# Nanobody variants against antihemorrhagic factor HSF

The target is the cystatin fetuin-A-type domain of antihemorrhagic factor HSF from Protobothrops flavoviridis.

Target sequence: VRGDLECDDKEAKNWADDAVRYINEHKLHGHKQALNVIKNICVVPWNGDLVAVFLELNLLETECHVLDPTPVEKCTVRQQHNHAVEMDCDAKIMFNVETFKRDVFVKCH

Starting nanobody, numbered sequentially along the chain: QLQLVESGGGLVQAGGSMRLSCAASRNLDHYVTGWHRQAPGKQRELVAKIFAFVTRYADSVKGRFTISRDNTKNTVYLQMNSLKVEDTAVYYCAAANVFTGELYWGQGTQVTVSS

Every structure and every change in binding here is a prediction, not a measurement.

## Val98→Lys

What happens when Val98, in the nanobody's CDR3, becomes lysine?

Result: The variant scores far below its parent, the starting design. Valine rests against target Phe95 and Phe100 and makes a backbone hydrogen bond to target Arg102. With lysine, no reliable complex is predicted, perhaps because a charge suits this aromatic patch poorly.

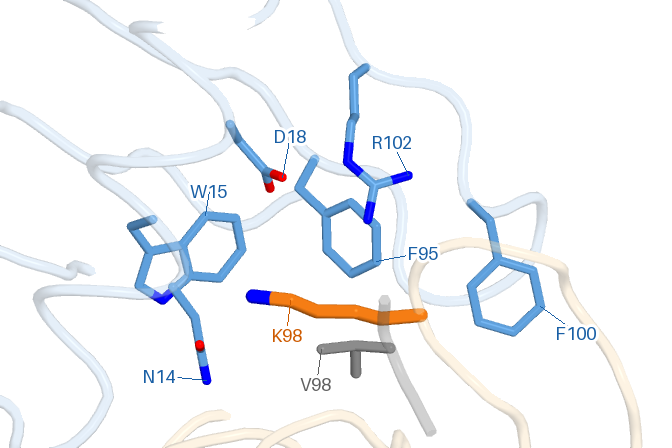
Val98→Lys, with the old side chain gray, the new one orange and target residues, including Phe95, Phe100 and Arg102, blue. Each close-up shows one of several predicted models, with close polar atoms joined by dashes; the text counts only contacts that most of the models share.

## Val98→Gln

How does uncharged glutamine fare at the same position?

Result: It also underperforms badly in silico, with no dependable binding geometry. The aromatic patch that valine covers seems to disfavor long polar side chains, charged or not.

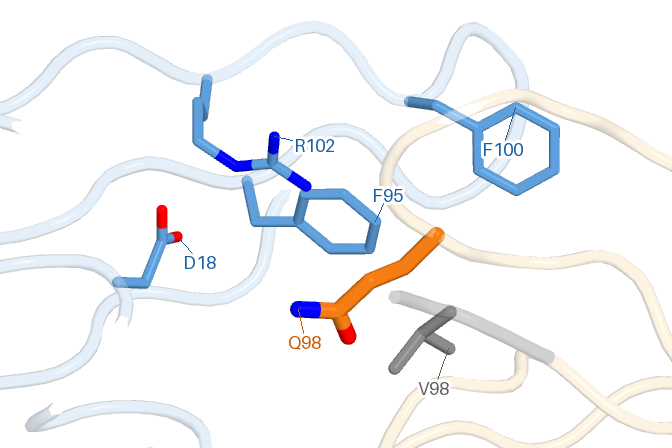
Val98→Gln beside target Phe95, Phe100 and Arg102.

## Arg56→Ile

What if isoleucine replaces Arg56 in CDR2?

Result: This variant outperforms the parent in silico and takes its place. Arginine forms a salt bridge with target Glu98, whereas isoleucine lies against target Asp49, Val97 and Glu98. Binder Val32 also gains contact with target Val97. Close packing may be worth more here than the ion pair.

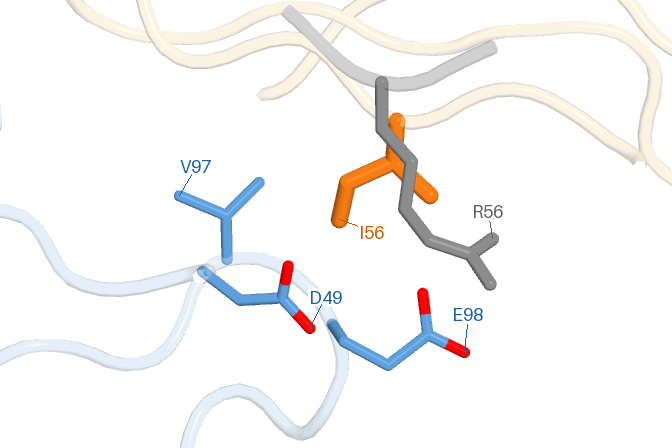
Arg56→Ile with target Asp49, Val97 and Glu98.

## His30→Asp

What does aspartate do in place of His30 in CDR1?

Result: The edit is predicted to be helpful and is carried forward. In the parent, histidine touches target Glu11 but lacks the hydrogen bond to target Asn14 seen in the starting design. Aspartate makes that bond, and binder Val98 regains contact with target Phe100. These gains apparently outweigh placing a negative charge beside Glu11.

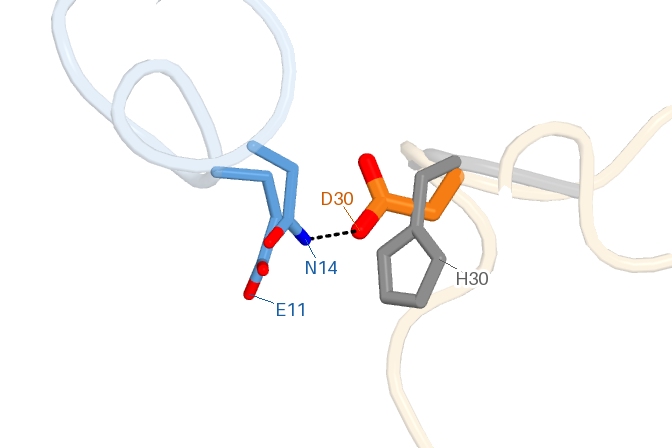
His30→Asp near target Glu11 and Asn14.

## Phe51→Tyr

Does adding a hydroxyl to Phe51 in CDR2 matter?

Result: The variant scores level with the parent, which stays. Both rings contact target Trp15, Val51, Phe95 and Val97. Tyrosine adds a hydrogen bond to Trp15, possibly offset by binder Val98 losing touch with target Phe100.

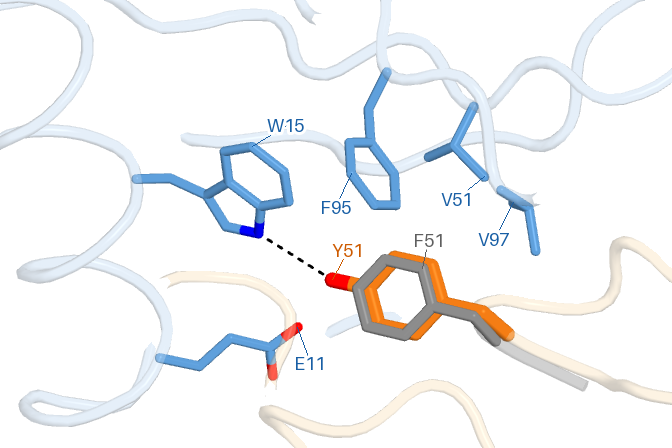
Phe51→Tyr among target Trp15, Val51, Phe95 and Val97.

## Phe99→Asn

What follows when Phe99 in CDR3 becomes asparagine?

Result: The edit is predicted to be very harmful. Phenylalanine lies along a target helix at Asn14, Trp15 and Asp18, while asparagine only grazes target Asn14, Asp18 and Arg102. A small polar group probably cannot replace the ring's broad surface.

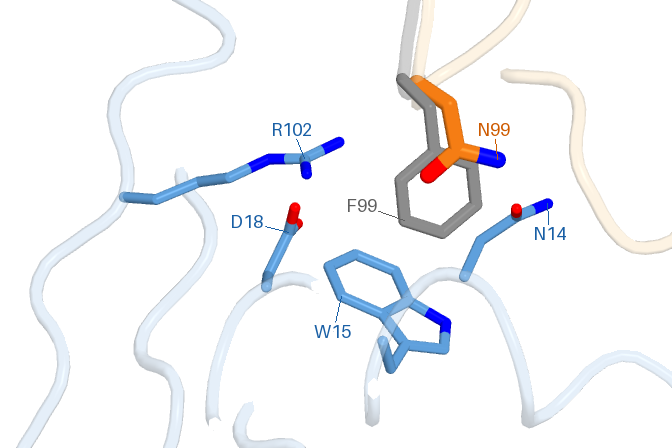
Phe99→Asn facing target Asn14, Trp15, Asp18 and Arg102.

## Asp30→Glu + Phe99→Ile

How do glutamate at binder position 30 and isoleucine at 99 work together?

Result: The pair scores below the parent. Glutamate keeps the hydrogen bond to target Asn14, and isoleucine reaches the same helix residues as phenylalanine. Elsewhere, binder Phe53 and Val98 lose contact with target Asp4 and Phe100, respectively, while binder Lys49 gains hydrogen bonds to the target backbone. These mixed changes single out neither edit.

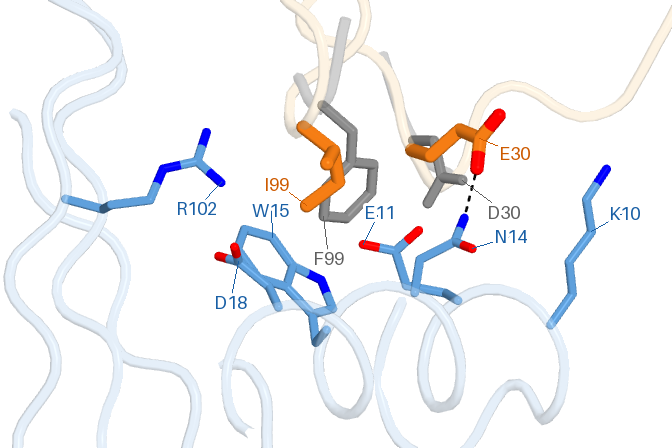
Asp30→Glu + Phe99→Ile with target Glu11, Asn14, Trp15 and Asp18.

## Ile56→Thr

What is the effect of threonine at binder position 56?

Result: It underperforms the parent in silico. Isoleucine fits against target Asp49, Val97 and Glu98, but the smaller, more polar threonine merely brushes the two acids. Binder Val32, Lys49 and Val54 lose contacts too, suggesting that isoleucine supports the surrounding packing.

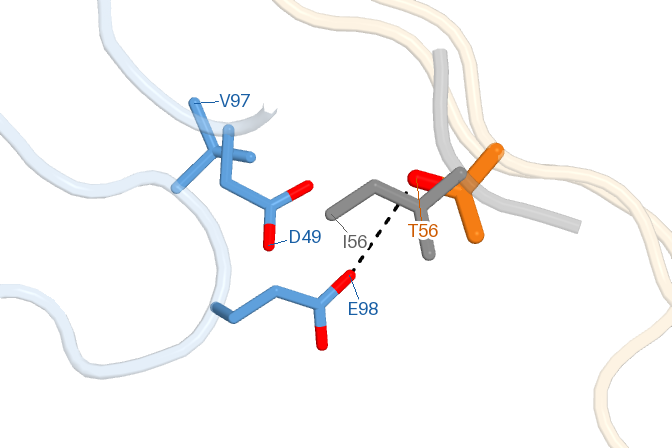
Ile56→Thr beside target Asp49, Val97 and Glu98.

## Phe53→Tyr

Does tyrosine in place of Phe53 in CDR2 make a difference?

Result: The edit is predicted to be harmless, but brings no gain and is not kept. The ring's contact with target Asp4 fades, while binder Lys49 gains a hydrogen bond to the backbone of target Glu98. The Asp4 contact may count for little.

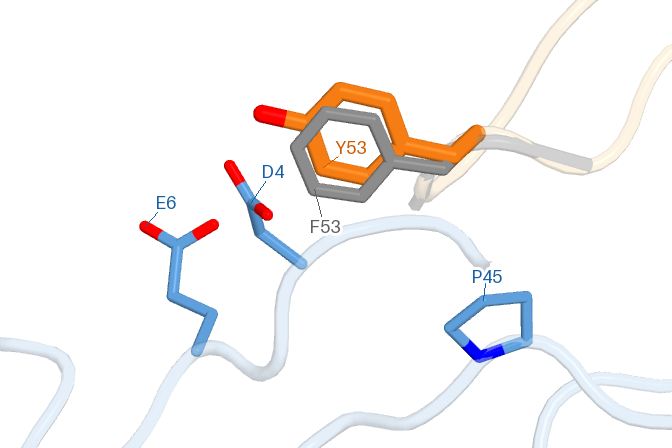
Phe53→Tyr near target Asp4, Glu6 and Pro45.

## Asp30→Ile + Val98→Ile

What if binder positions 30 and 98 both carry isoleucine?

Result: This variant scores below the parent. Ile30 still touches target Glu11, but its side chain cannot hydrogen-bond to target Asn14. Ile98 retains valine's contacts with target Trp15, Phe95, Phe100 and Arg102. The missing bond is a plausible cause, though extra bulk at 98 could contribute.

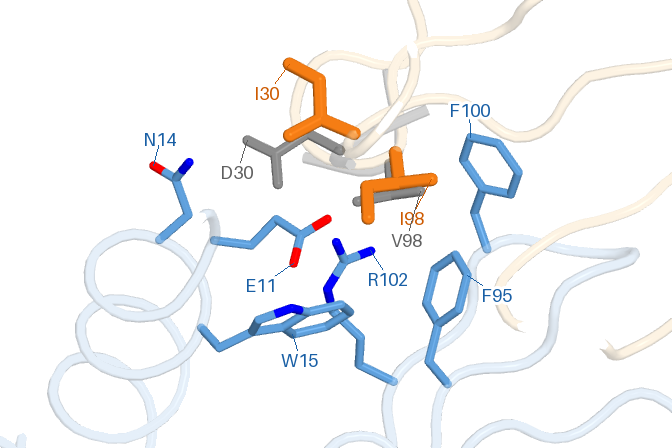
Asp30→Ile + Val98→Ile with target Glu11, Asn14, Trp15, Phe95 and Phe100.

## Val32→Gln

How does the design respond to glutamine at Val32 in CDR1?

Result: The edit is predicted to be harmful. Valine nestles against target Phe95, Val97 and Phe100. Glutamine hydrogen-bonds to the Val97 backbone but keeps only the packing with Phe100, and binder Lys49 and Ile56 also lose contacts. The new bond seems not to repay the lost nonpolar contact.

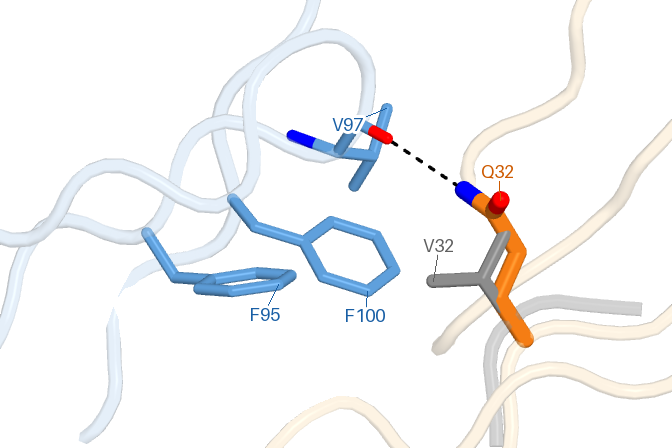
Val32→Gln beside target Phe95, Val97 and Phe100.

## Asp29→Ser

What comes of changing Asp29 in CDR1 to serine?

Result: The variant scores about the same as the parent and is set aside. Either residue touches target Glu11, so the charge here appears unimportant. Binder Val98 loses contact with target Phe100 at no evident cost.

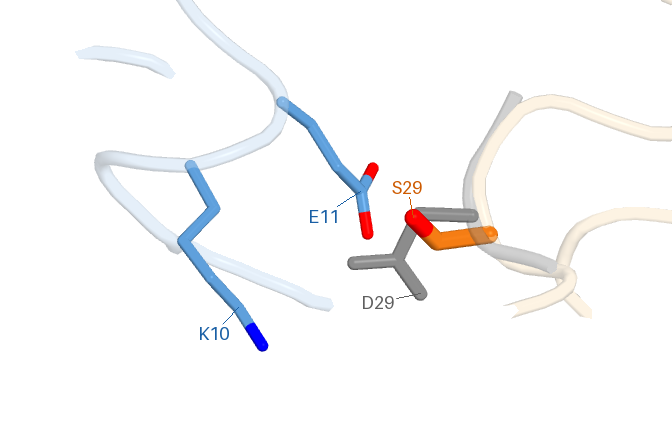
Asp29→Ser near target Lys10 and Glu11.

## Phe51→Ser + Val98→Ile

What happens with serine at binder position 51 and isoleucine at 98?

Result: The pair underperforms by a wide margin in silico, and the nanobody cannot be placed reliably. In the parent, both positions contact target Trp15 and Phe95. Since the other variant with Ile98 keeps its interface, losing the Phe51 ring is the likelier cause, although that edit is not tested alone.

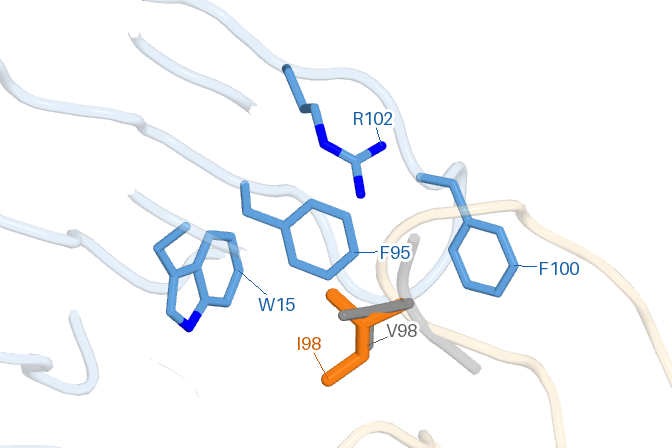
The Val98→Ile edit of this pair, with target Trp15, Phe95, Phe100 and Arg102.

## Ile56→Tyr + Val98→Leu

How does tyrosine at binder position 56 combine with leucine at 98?

Result: Together they score far below the parent. Tyrosine hydrogen-bonds to target Glu98 but gives up isoleucine's contacts with target Asp49 and Val97, and binder Lys49 loses its salt bridge to Glu98. Leucine keeps valine's contacts except that with target Phe100. Either change in shape, or both, could be responsible.

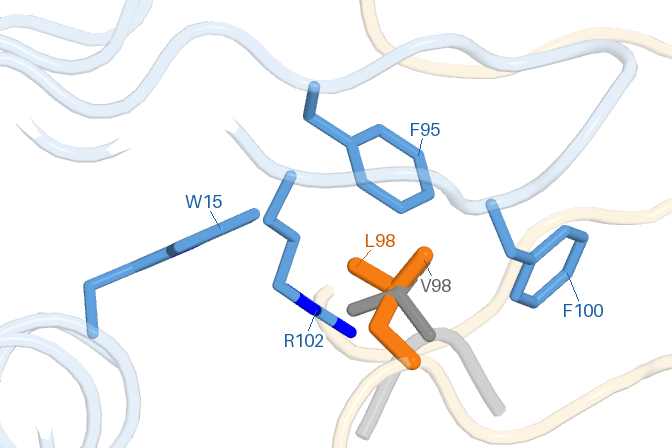
The Val98→Leu edit of this pair, with target Trp15, Phe95, Phe100 and Arg102.

## Phe99→Leu

What does leucine do in place of binder Phe99?

Result: It underperforms the parent in silico. Leucine touches target Asn14 but loses the ring's contacts with target Trp15 and Asp18. The setback is milder than with asparagine, suggesting that both nonpolar character and breadth matter against this helix.

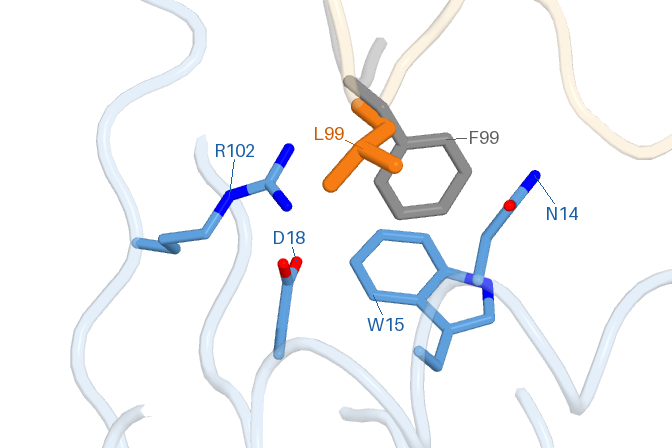
Phe99→Leu facing target Asn14, Trp15 and Asp18.

## Asn27→His

Does histidine at Asn27 in CDR1 change anything?

Result: The edit is predicted to be harmless, with no benefit, and the parent stays. Both side chains only skim target Glu11, consistent with a position at the edge of the interface.

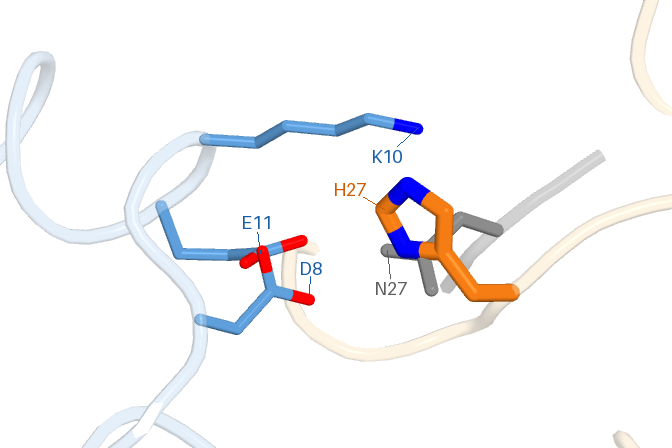
Asn27→His near target Asp8, Lys10 and Glu11.

## Phe53→Gly + Ala96→Gln

What if Phe53 in CDR2 becomes glycine while Ala96 in CDR3 becomes glutamine?

Result: The variant scores above the parent, and both edits are kept. Glycine gives up the ring's contact with target Asp4 and scarcely reaches target Pro45. Glutamine, like alanine, rests against target Phe100. Glycine might ease the CDR2 turn, or glutamine might cover more of Phe100, but the contacts do not explain the gain.

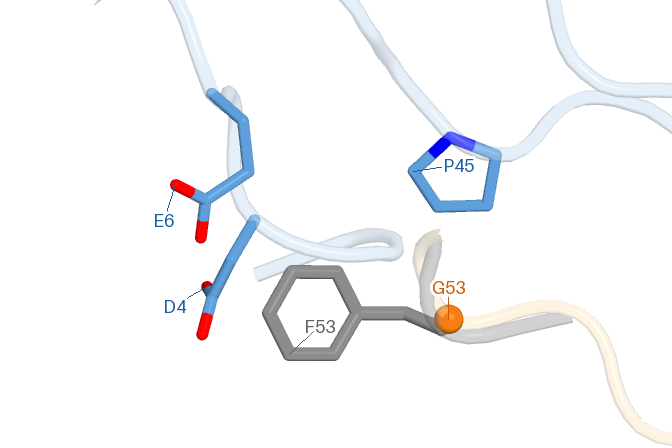
The Phe53→Gly edit of this pair, with target Asp4, Glu6 and Pro45.

## Ala52→Asp + Phe99→Thr

How do aspartate at Ala52 in CDR2 and threonine at Phe99 in CDR3 fare?

Result: The combination is predicted to be very harmful, and no trustworthy complex emerges. In the parent, alanine sits against target Val51 and phenylalanine covers the target helix. A charge beside a nonpolar strand residue and the loss of the ring could each be costly.

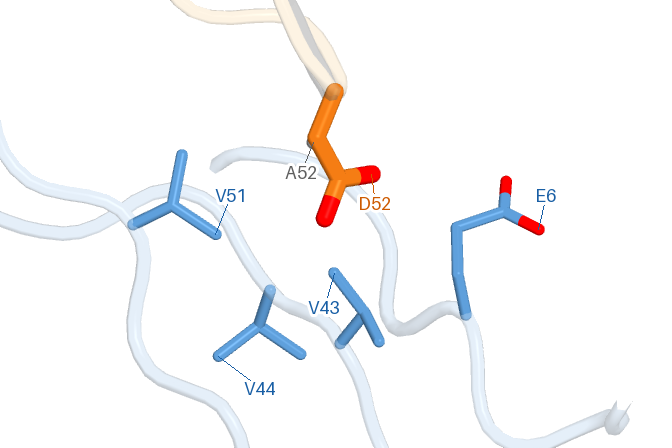
Ala52→Asp near target Glu6, Val43, Val44 and Val51, with the variant overlaid on the parent's pose.

## Phe51→Trp

What is the effect of tryptophan at binder position 51?

Result: It scores far below the parent. Like phenylalanine, it contacts target Trp15, Val51, Phe95 and Val97, but binder Asp30 loses its hydrogen bond to target Asn14, while binder Lys49 gains one to the Val97 backbone. The larger ring may shift the nanobody, though the contacts alone do not explain so large a drop.

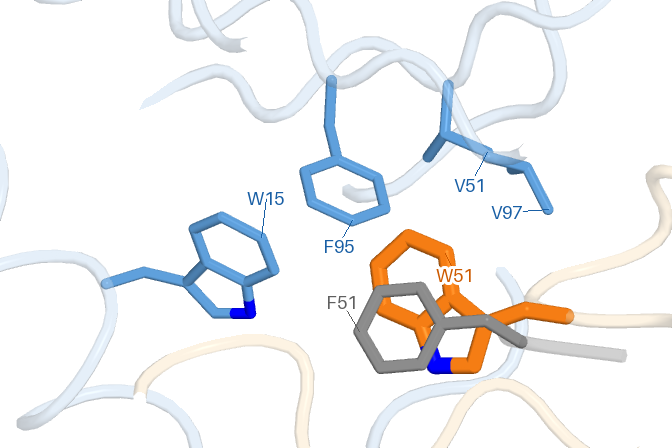
Phe51→Trp among target Trp15, Val51, Phe95 and Val97.

## Which design ranks highest?

The best variant carries His30→Asp + Phe53→Gly + Arg56→Ile + Ala96→Gln and far outperforms the starting design in silico.

Final sequence: QLQLVESGGGLVQAGGSMRLSCAASRNLDDYVTGWHRQAPGKQRELVAKIFAGVTIYADSVKGRFTISRDNTKNTVYLQMNSLKVEDTAVYYCAAQNVFTGELYWGQGTQVTVSS

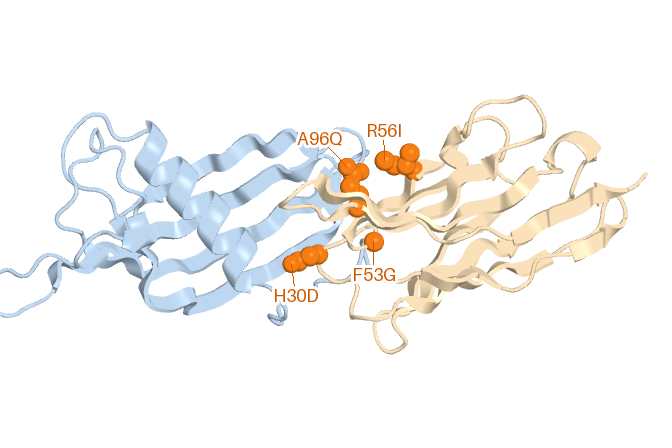
The whole final complex, with the target pale blue, the nanobody pale orange and side chains that differ from the start as orange spheres.

## What does this target want from a binder?

The predictions favor closely fitted nonpolar side chains over target Trp15, Val51, Phe95, Val97 and Phe100. On the nanobody, that means phenylalanine or tyrosine at 51, valine at 32 and 98, and isoleucine at 56, with phenylalanine at 99 covering the target helix.

Around this core, they favor binder Asp30, which hydrogen-bonds to target Asn14, and binder Gly53 with Gln96, supported only as a pair. Binder positions 27 and 29 tolerate the edits tried.

The predictions disfavor long polar side chains at binder positions 32 and 98, tryptophan at 51, arginine or threonine at 56, and removing the ring at 99. They also argue against trading packing for a new hydrogen bond, since the variants that do so at 32 and 56 both score below their parent.